User: The target is a ubiquitin-like domain-containing protein from Clupeocephala, possibly just one domain of it, and the binder is an antibody Fv.

Target sequence: GGATSFCPINGHTIHLDNDLKTVSAYGLSSGTSVSLLILSRPVPFQVFIKNEKGQTETYDVTEDETVDSLQRKIFNKQRTPGDQQRLIYSGRQLESKKKLKDYDITSGSTIYMTLCLRGG

Starting design: VH: QVQLVQSGAEVKKPGSSVKVSCKASGGSFSSAYYHWVRQAPGQGLEWMGEINANFGNTDYNQRFKGRVTITADESTSTAYMELSSLRSEDTAVYYCARNEWIGPSLVVAIWGQGTLVTVSS VL: DIVMTQTPLSLSVTPGQPASISCRSSQSLEDSDGYNSLHWYLQKPGQSPQLLIYEASNRASGVPDRFSGSGSGTDFTLKISRVEAEDVGVYYCMQDGYKSTTFGQGTKLEIK

Backbone model:
Amino acid sequence: GGATSFCPINGHTIHLDNDLKTVSAYGLSSGTSVSLLILSRPVPFQVFIKNEKGQTETYDVTEDETVDSLQRKIFNKQRTPGDQQRLIYSGRQLESKKKLKDYDITSGSTIYMTLCLRGG
Amino acid sequence: QVQLVQSGAEVKKPGSSVKVSCKASGGSFSSAYYHWVRQAPGQGLEWMGEINANFGNTDYNQRFKGRVTITADESTSTAYMELSSLRSEDTAVYYCARNEWIGPSLVVAIWGQGTLVTVSS
Amino acid sequence: DIVMTQTPLSLSVTPGQPASISCRSSQSLEDSDGYNSLHWYLQKPGQSPQLLIYEASNRASGVPDRFSGSGSGTDFTLKISRVEAEDVGVYYCMQDGYKSTTFGQGTKLEIK
Repeated sequence: GGATSFCPINGHTIHLDNDLKTVSAYGLSSGTSVSLLILSRPVPFQVFIKNEKGQTETYDVTEDETVDSLQRKIFNKQRTPGDQQRLIYSGRQLESKKKLKDYDITSGSTIYMTLCLRGG
Repeated sequence: QVQLVQSGAEVKKPGSSVKVSCKASGGSFSSAYYHWVRQAPGQGLEWMGEINANFGNTDYNQRFKGRVTITADESTSTAYMELSSLRSEDTAVYYCARNEWIGPSLVVAIWGQGTLVTVSS
Repeated sequence: DIVMTQTPLSLSVTPGQPASISCRSSQSLEDSDGYNSLHWYLQKPGQSPQLLIYEASNRASGVPDRFSGSGSGTDFTLKISRVEAEDVGVYYCMQDGYKSTTFGQGTKLEIK
């Protein structure tokens, strides 16, 4: 979901054309609330997915993104089914419904992928 | 492909507990999240919580205020939901359901047959 | 918690006529890539729910093409182009884009 914040631009190091997904009229009379609405969208950054063959692919993600959203991107690019993707970062296997920020994944992080040969 | 078969109907007294089972077959048990959803007579669907069968961690609907415990047993390929301190308004059909990967998407797609729990004095 | 609001709560349709069901969420269900965590289920009389549409617009396997989903963000629509007798039941939207999963109230479809 979308979020509203005041002046986070400097923390994200991105240009000012971020889109506002939801408009709120809370502060139109003051003008300050409009600035908060404009800056609500998270800034994308790049991570690397390294497979068992040592091949690395880049993916654009955001910190609020769930692991299964990243798994979707991996499927779309590499066609590895999500139930076969085992993603590991800093010794921890990533859980599909957790967020990337829950694992301290940041710009330039390398996430290792192994194939899970479970099920039938 | 995967099938979920739930335990049979139960009749319980107020103040007691019920534990409903959900046995998975035809696929990997641990590769999925299992959800519990209930439906009171004539009412809509209400999500109770979920468990990651691989890691064992859970998330619960706060409306149940700690009365719900969801567990999973890989050795028997069975998920469980226990509801404690039963009240008459807990009379409902309790469903288990599981996520499946459909192409790039992780979606709740497979449902058990439901278990009627009747709470009466 | 995310509130999911369906309209109408019931409808009665002559066979062969179209039906449309609206689902509105209290917060956006759209992620940064444009995907929506909104799904539609049908519960036929006496049966468990079954998946119809996932991620707003994708039909599940085996679902006839007379069913279609559309919408994004907070407003979603399920359409049945030509209602058939087998379509009777209760239709639910459901979101799973937040920590808690929530369902709409349901829309009961009956044949007139």

What is the site like?

Expert: It is highly charged, combining helical residues, including D68, Q71, R72, K73, F75, G82 and D83, with a loop from Q93 to K97. All structures and binding outcomes here are computed, not measured. Binder residues are marked HC for heavy chain or LC for light chain and numbered sequentially along each chain; unmarked residues belong to the target.

User: What does N to T at position 57 of the HC do?

Expert: The variant ranks higher and becomes the current lead. In CDR-H2, HC N57 hydrogen-bonds to target E95. Threonine keeps that bond and also rests against the glutamate. Its branched side chain carries a methyl beside the hydroxyl, which probably gives a closer fit without sacrificing the polar contact.

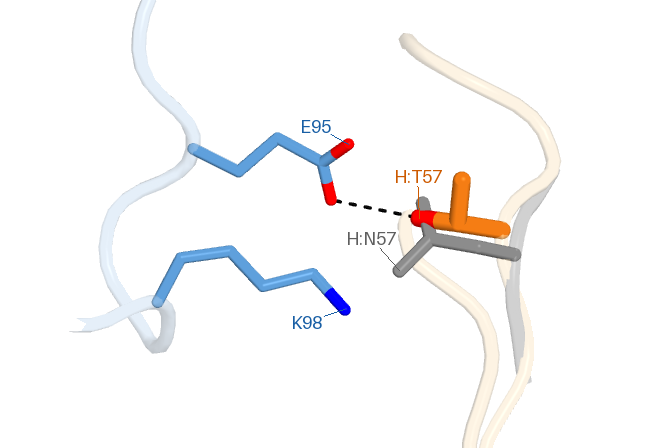
HC N to T at position 57 beside target E95 and K98, with the old side chain gray, the new one orange and target residues blue. In every panel, a dashed line is a polar contact in that particular model; the text follows the consensus of the predictions, so the two can differ.

User: How about N to S at HC position 54 with Y to Q at LC position 35?

Expert: Predicted affinity falls sharply, so neither swap is kept. In the current lead, LC Y35 in CDR-L1 lies against target R72, while HC N54 in CDR-H2 only grazes Q93. The variant cannot be placed reliably on the target. Losing an aromatic face beside arginine is a plausible cause, but the two swaps cannot be separated.

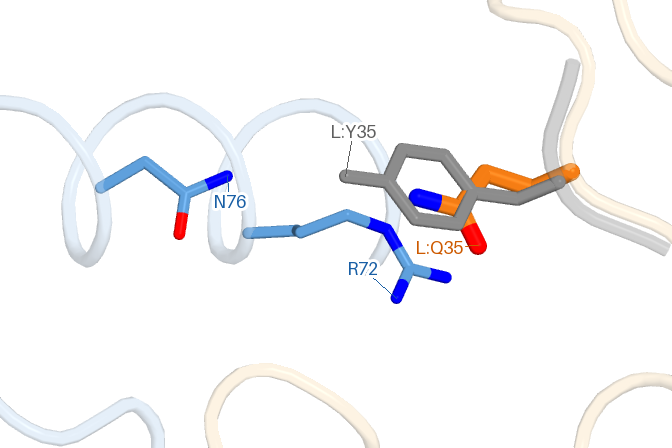
LC Y to Q at position 35, laid onto the earlier design's pose, with target R72 and N76.

User: And S to D at HC position 30?

Expert: It ranks about the same, and the current lead stands. Neither residue makes a lasting target contact from this CDR-H1 position, so the added negative charge seems to have little to act on.

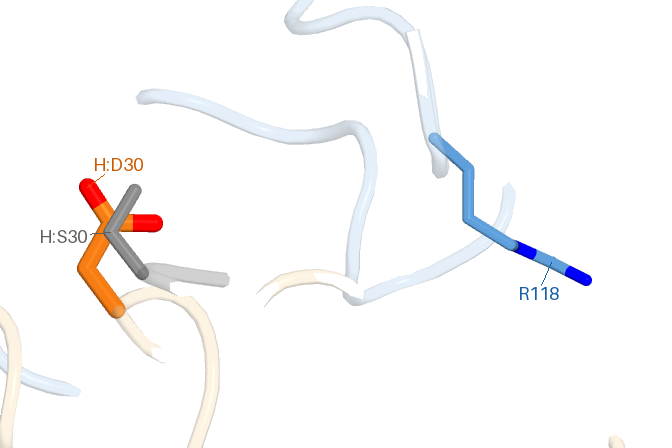
HC S to D at position 30, with target R118.

User: What happens with Y to D at HC position 33?

Expert: Predicted affinity is essentially unchanged, and tyrosine stays. HC Y33 in CDR-H1 sits against target S96 and K97 and hydrogen-bonds to their backbone, whereas the shorter aspartate hardly reaches K97. Elsewhere, hydrogen bonds appear from LC D31 to S69 and from LC S32 to E65 and K73, which may offset the loss.

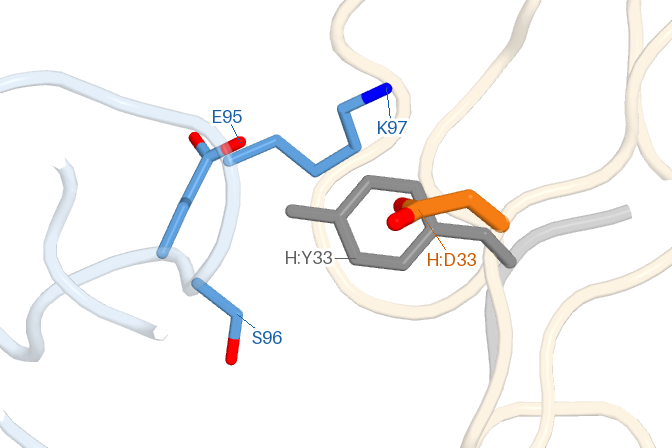
HC Y to D at position 33, with target E95, S96 and K97.

User: What about N to L at HC position 54?

Expert: This variant comes out ahead in the prediction and is now the current lead. Leucine replaces a polar amide with a hydrophobic group of similar size, yet both residues only brush target Q93. The contacts do not explain the gain.

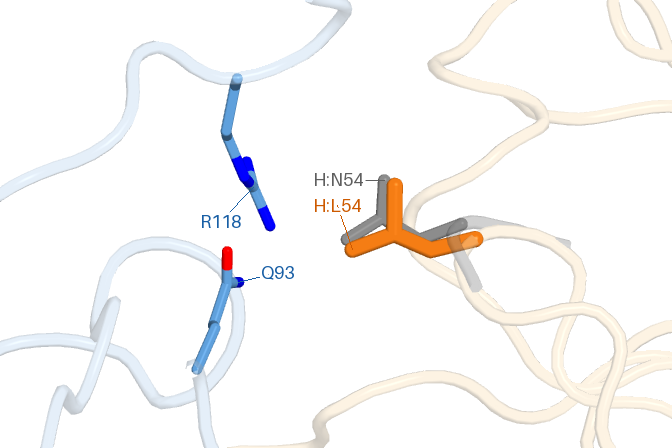
HC N to L at position 54, with target Q93 and R118.

User: How does Y to S at LC position 98 fare?

Expert: It comes out about level and is not carried forward. Neither side chain engages the target steadily from this spot in CDR-L3. Other contacts shift: HC N52 and LC D31 gain hydrogen bonds to E95 and S69 respectively, and HC L106 settles against D68. Meanwhile, HC E50 loses its salt bridge to K97, and LC D33 no longer sits near the like-charged E65. These changes may roughly cancel.

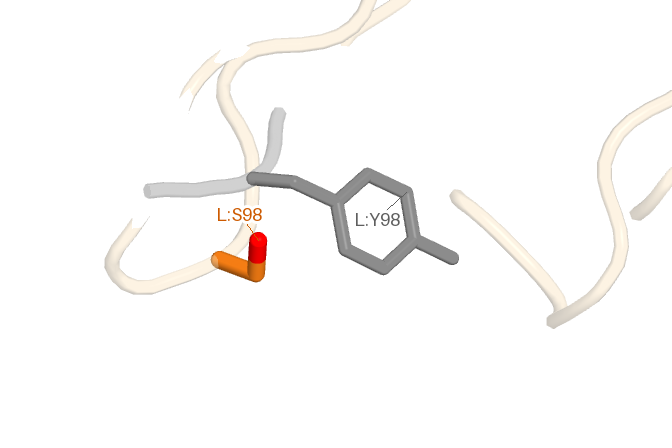
LC Y to S at position 98, with no target residue close enough to draw.

User: And W to L at HC position 101?

Expert: The variant is a far poorer predicted binder, so tryptophan stays. From CDR-H3, HC W101 spreads across target D68, Q71, G82 and D83. With leucine, no dependable pose emerges. Although still hydrophobic, it probably cannot cover the surface that the broad, flat indole ring spans.

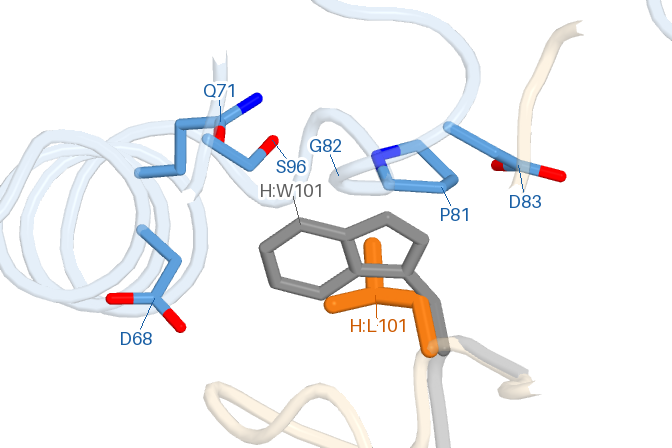
HC W to L at position 101, laid onto the earlier design's pose, with target D68, Q71, G82 and D83.

User: What if the HC takes W to N at position 101 and L to R at position 106?

Expert: The pair ranks far worse and is dropped. In the current lead, HC L106, also in CDR-H3, only skims D68 and S96, while HC W101 covers its broad patch. The variant's placement is too uncertain to assign contacts. Given the leucine result, losing the indole is the likely cause, though this pair cannot establish that.

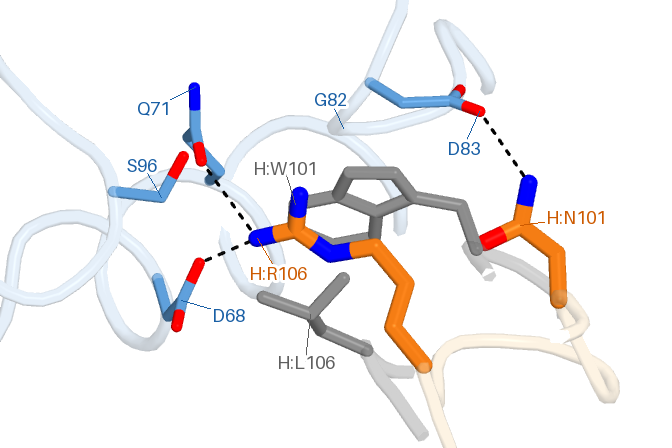
HC W to N at position 101 and L to R at position 106, with target D68, Q71, G82, D83 and S96.

User: What does L to R at HC position 106 do alone?

Expert: Predicted affinity rises, making this the current lead. Where leucine made only glancing contact, arginine forms a salt bridge with target D68 and lies along K97. HC Y33 also gains a hydrogen bond to E95, and HC N52 rests against that glutamate. These gains apparently outweigh placing a positive charge near K97. The result also points to HC position 101 as the source of the preceding pair's fall.

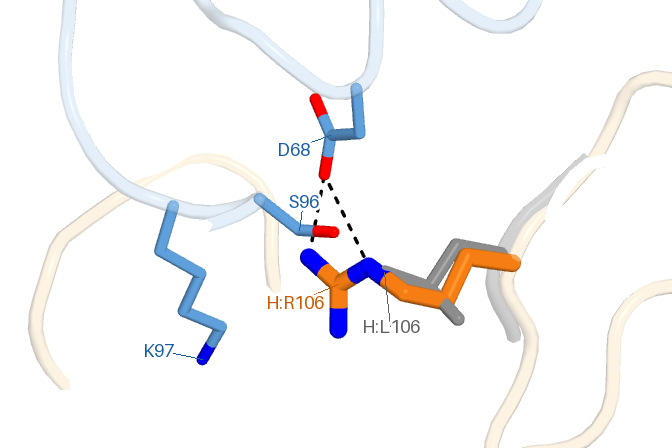
HC L to R at position 106, with target D68, S96 and K97.

User: With that arginine present, how does W to L at HC position 101 compare?

Expert: It again ranks far lower, and the current lead is retained. Tryptophan still covers D68, Q71, G82 and D83, while the leucine variant has no trustworthy placement. The arginine's salt bridge seems unable to substitute for that packing.

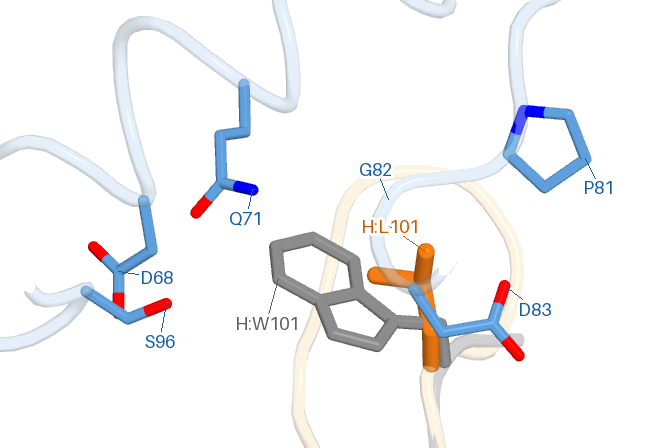
HC W to L at position 101, overlaid on the earlier design's pose, with target D68, Q71, G82 and D83.

User: And Y to S at LC position 98 in this background?

Expert: The ranking hardly moves, so tyrosine remains. Once more, neither residue holds a target contact, suggesting that this aromatic ring contributes little to the interface.

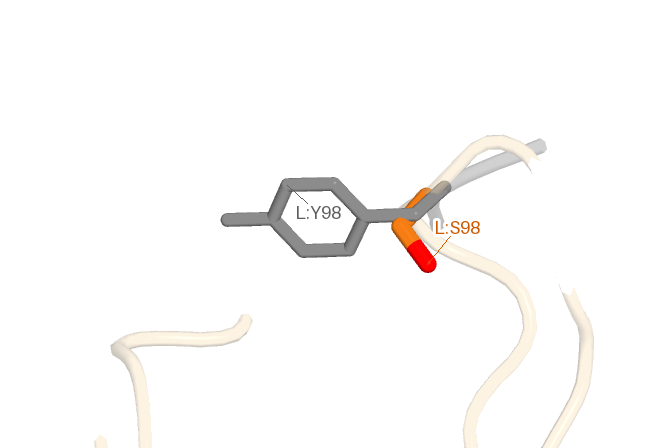
LC Y to S at position 98, with no target residue near enough to show.

User: What about L to I at position 54 and T to V at position 57, both in the HC?

Expert: The variant comes out behind in the prediction, and both swaps are set aside. Isoleucine grazes Q93 just as leucine does. Valine resembles threonine in shape but lacks its hydroxyl, and the hydrogen bond and packing with E95 dwindle to a faint touch. That loss may explain the fall, which comes even though HC R106 no longer has its charge close to K97, but an effect of isoleucine cannot be excluded.

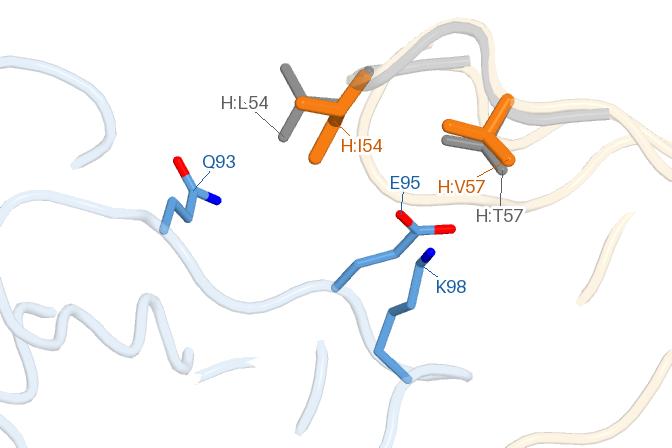
HC L to I at position 54 and T to V at position 57, with target Q93, E95 and K98.

User: How does R to K at HC position 106 do?

Expert: It is a poorer predicted binder, so arginine stays. Lysine preserves the D68 salt bridge, adds a hydrogen bond to S96 and avoids the close like charge, but it no longer lies along K97. Positive charge alone thus seems insufficient; arginine's longer reach and flat guanidinium group may supply useful packing.

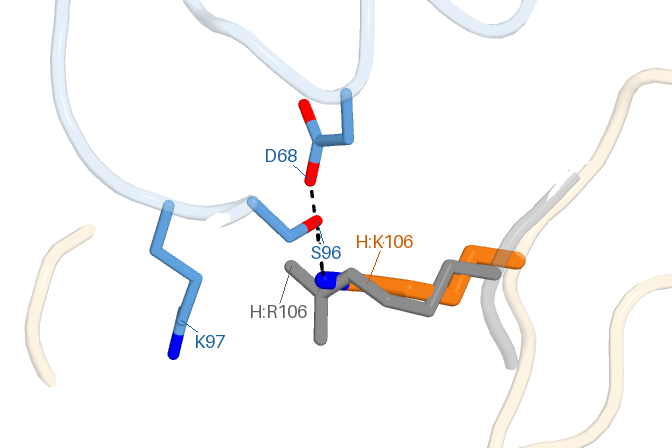
HC R to K at position 106, with target D68, S96 and K97.

User: What comes of G to N at position 27 with G to F at position 103 in the HC?

Expert: Predicted affinity falls steeply, and both glycines are retained. HC G27 in CDR-H1 lightly touches target G119, and HC G103 in CDR-H3 just reaches F75. The variant yields no reliable pose. Either new side chain could crowd its surroundings or reshape a loop, so the pair does not show which matters.

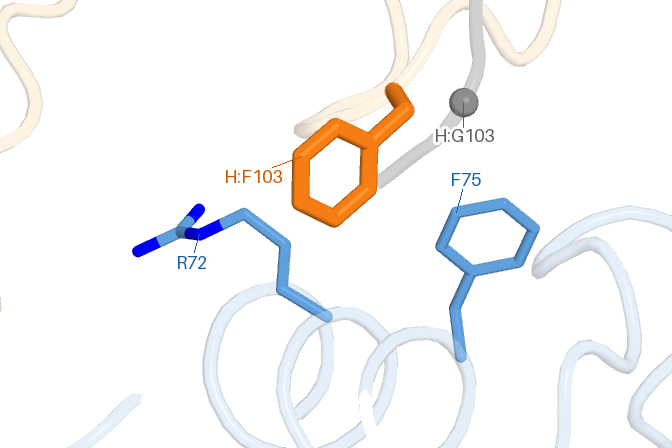
HC G to F at position 103, with target R72 and F75.

User: And G to D at HC position 103?

Expert: This ranks far lower and is not kept. Glycine's slight contact with F75 gives way to a complex that cannot be modelled with confidence. A carboxylate may sit poorly beside that aromatic ring, or the position may simply lack room for a side chain.

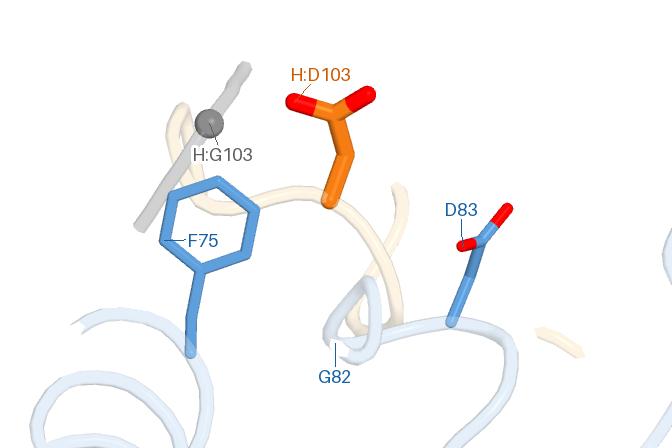
HC G to D at position 103, laid onto the earlier design's pose, with target F75, G82 and D83.

User: What about G to F at HC position 103 by itself?

Expert: It comes out far behind in the prediction, leaving the current lead in place. Phenylalanine could in principle stack with the F75 that glycine brushes, but no convincing pose results. This swap is therefore damaging even without the change at HC position 27. Since acidic and aromatic replacements both fare badly, the loop probably needs glycine's small size or backbone freedom.

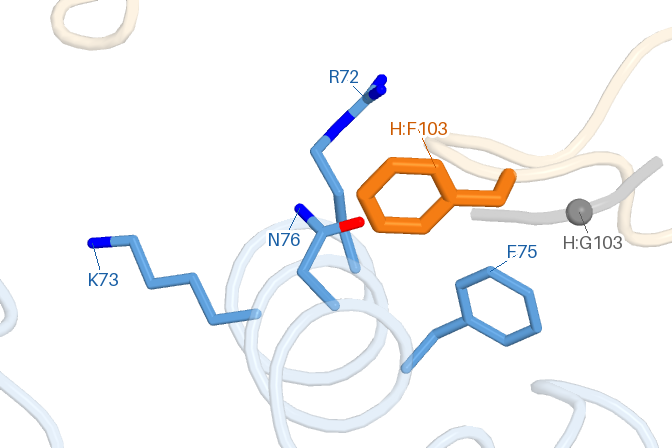
HC G to F at position 103, laid onto the earlier design's pose, with target R72, K73, F75 and N76.

User: How about S to N at HC position 31 with K to D at LC position 99?

Expert: The variant ranks better and becomes the current lead. In CDR-H1, HC S31 has no stable contact, while the longer asparagine just reaches target D83. LC position 99 in CDR-L3 reverses its charge without engaging the target steadily in either form. Elsewhere, HC Y33 gains packing against E95, and HC F55 against L94. The benefit may be indirect, and neither swap can be credited alone.

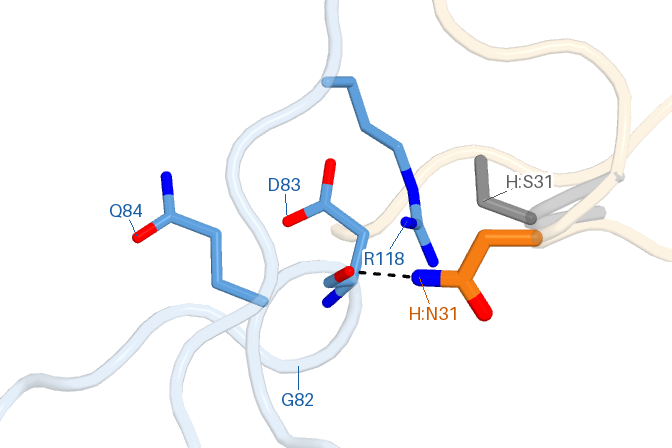
HC S to N at position 31, with target G82, D83, Q84 and R118.

User: Which design is best overall?

Expert: The current lead, which ranks far higher than the start and has a confidently predicted interface. Its HC carries S to N at position 31, N to L at position 54, N to T at position 57 and L to R at position 106. Its LC carries K to D at position 99.

Final design: VH: QVQLVQSGAEVKKPGSSVKVSCKASGGSFSNAYYHWVRQAPGQGLEWMGEINALFGTTDYNQRFKGRVTITADESTSTAYMELSSLRSEDTAVYYCARNEWIGPSRVVAIWGQGTLVTVSS VL: DIVMTQTPLSLSVTPGQPASISCRSSQSLEDSDGYNSLHWYLQKPGQSPQLLIYEASNRASGVPDRFSGSGSGTDFTLKISRVEAEDVGVYYCMQDGYDSTTFGQGTKLEIK

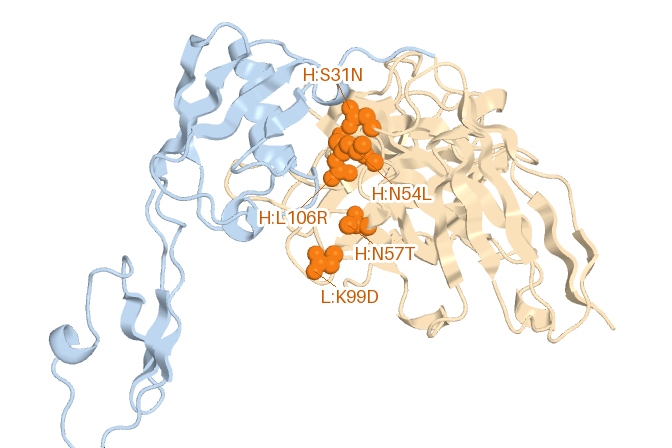
The whole final complex, with the target pale blue, the binder pale orange and side chains that differ from the start as orange spheres.

User: What does this target want from a binder?

Expert: In CDR-H3, the predictions favor the broad ring of HC W101 over D68, Q71, G82 and D83, glycine at HC position 103, and HC R106 pairing with D68 while lying along K97.

At the target's loop, they favor the small hydroxyl-bearing HC T57 beside E95. HC F55 covers Q93 to E95, while HC Y33 and HC E50 engage K97, though the tyrosine appears replaceable. Leucine is preferred to asparagine at HC position 54, for unclear reasons.

Target R72 is held by packing from HC P104 and LC Y35, a hydrogen bond from HC S105 and a salt bridge from LC E55, and K73 pairs with LC D33. No variant isolates these contributions.

The predictions argue against shrinking HC W101, adding bulk or charge at HC G103, and putting lysine in place of HC R106. Less certainly, since the evidence comes from paired swaps, they also disfavor removing the hydroxyl of HC T57 or the ring of LC Y35.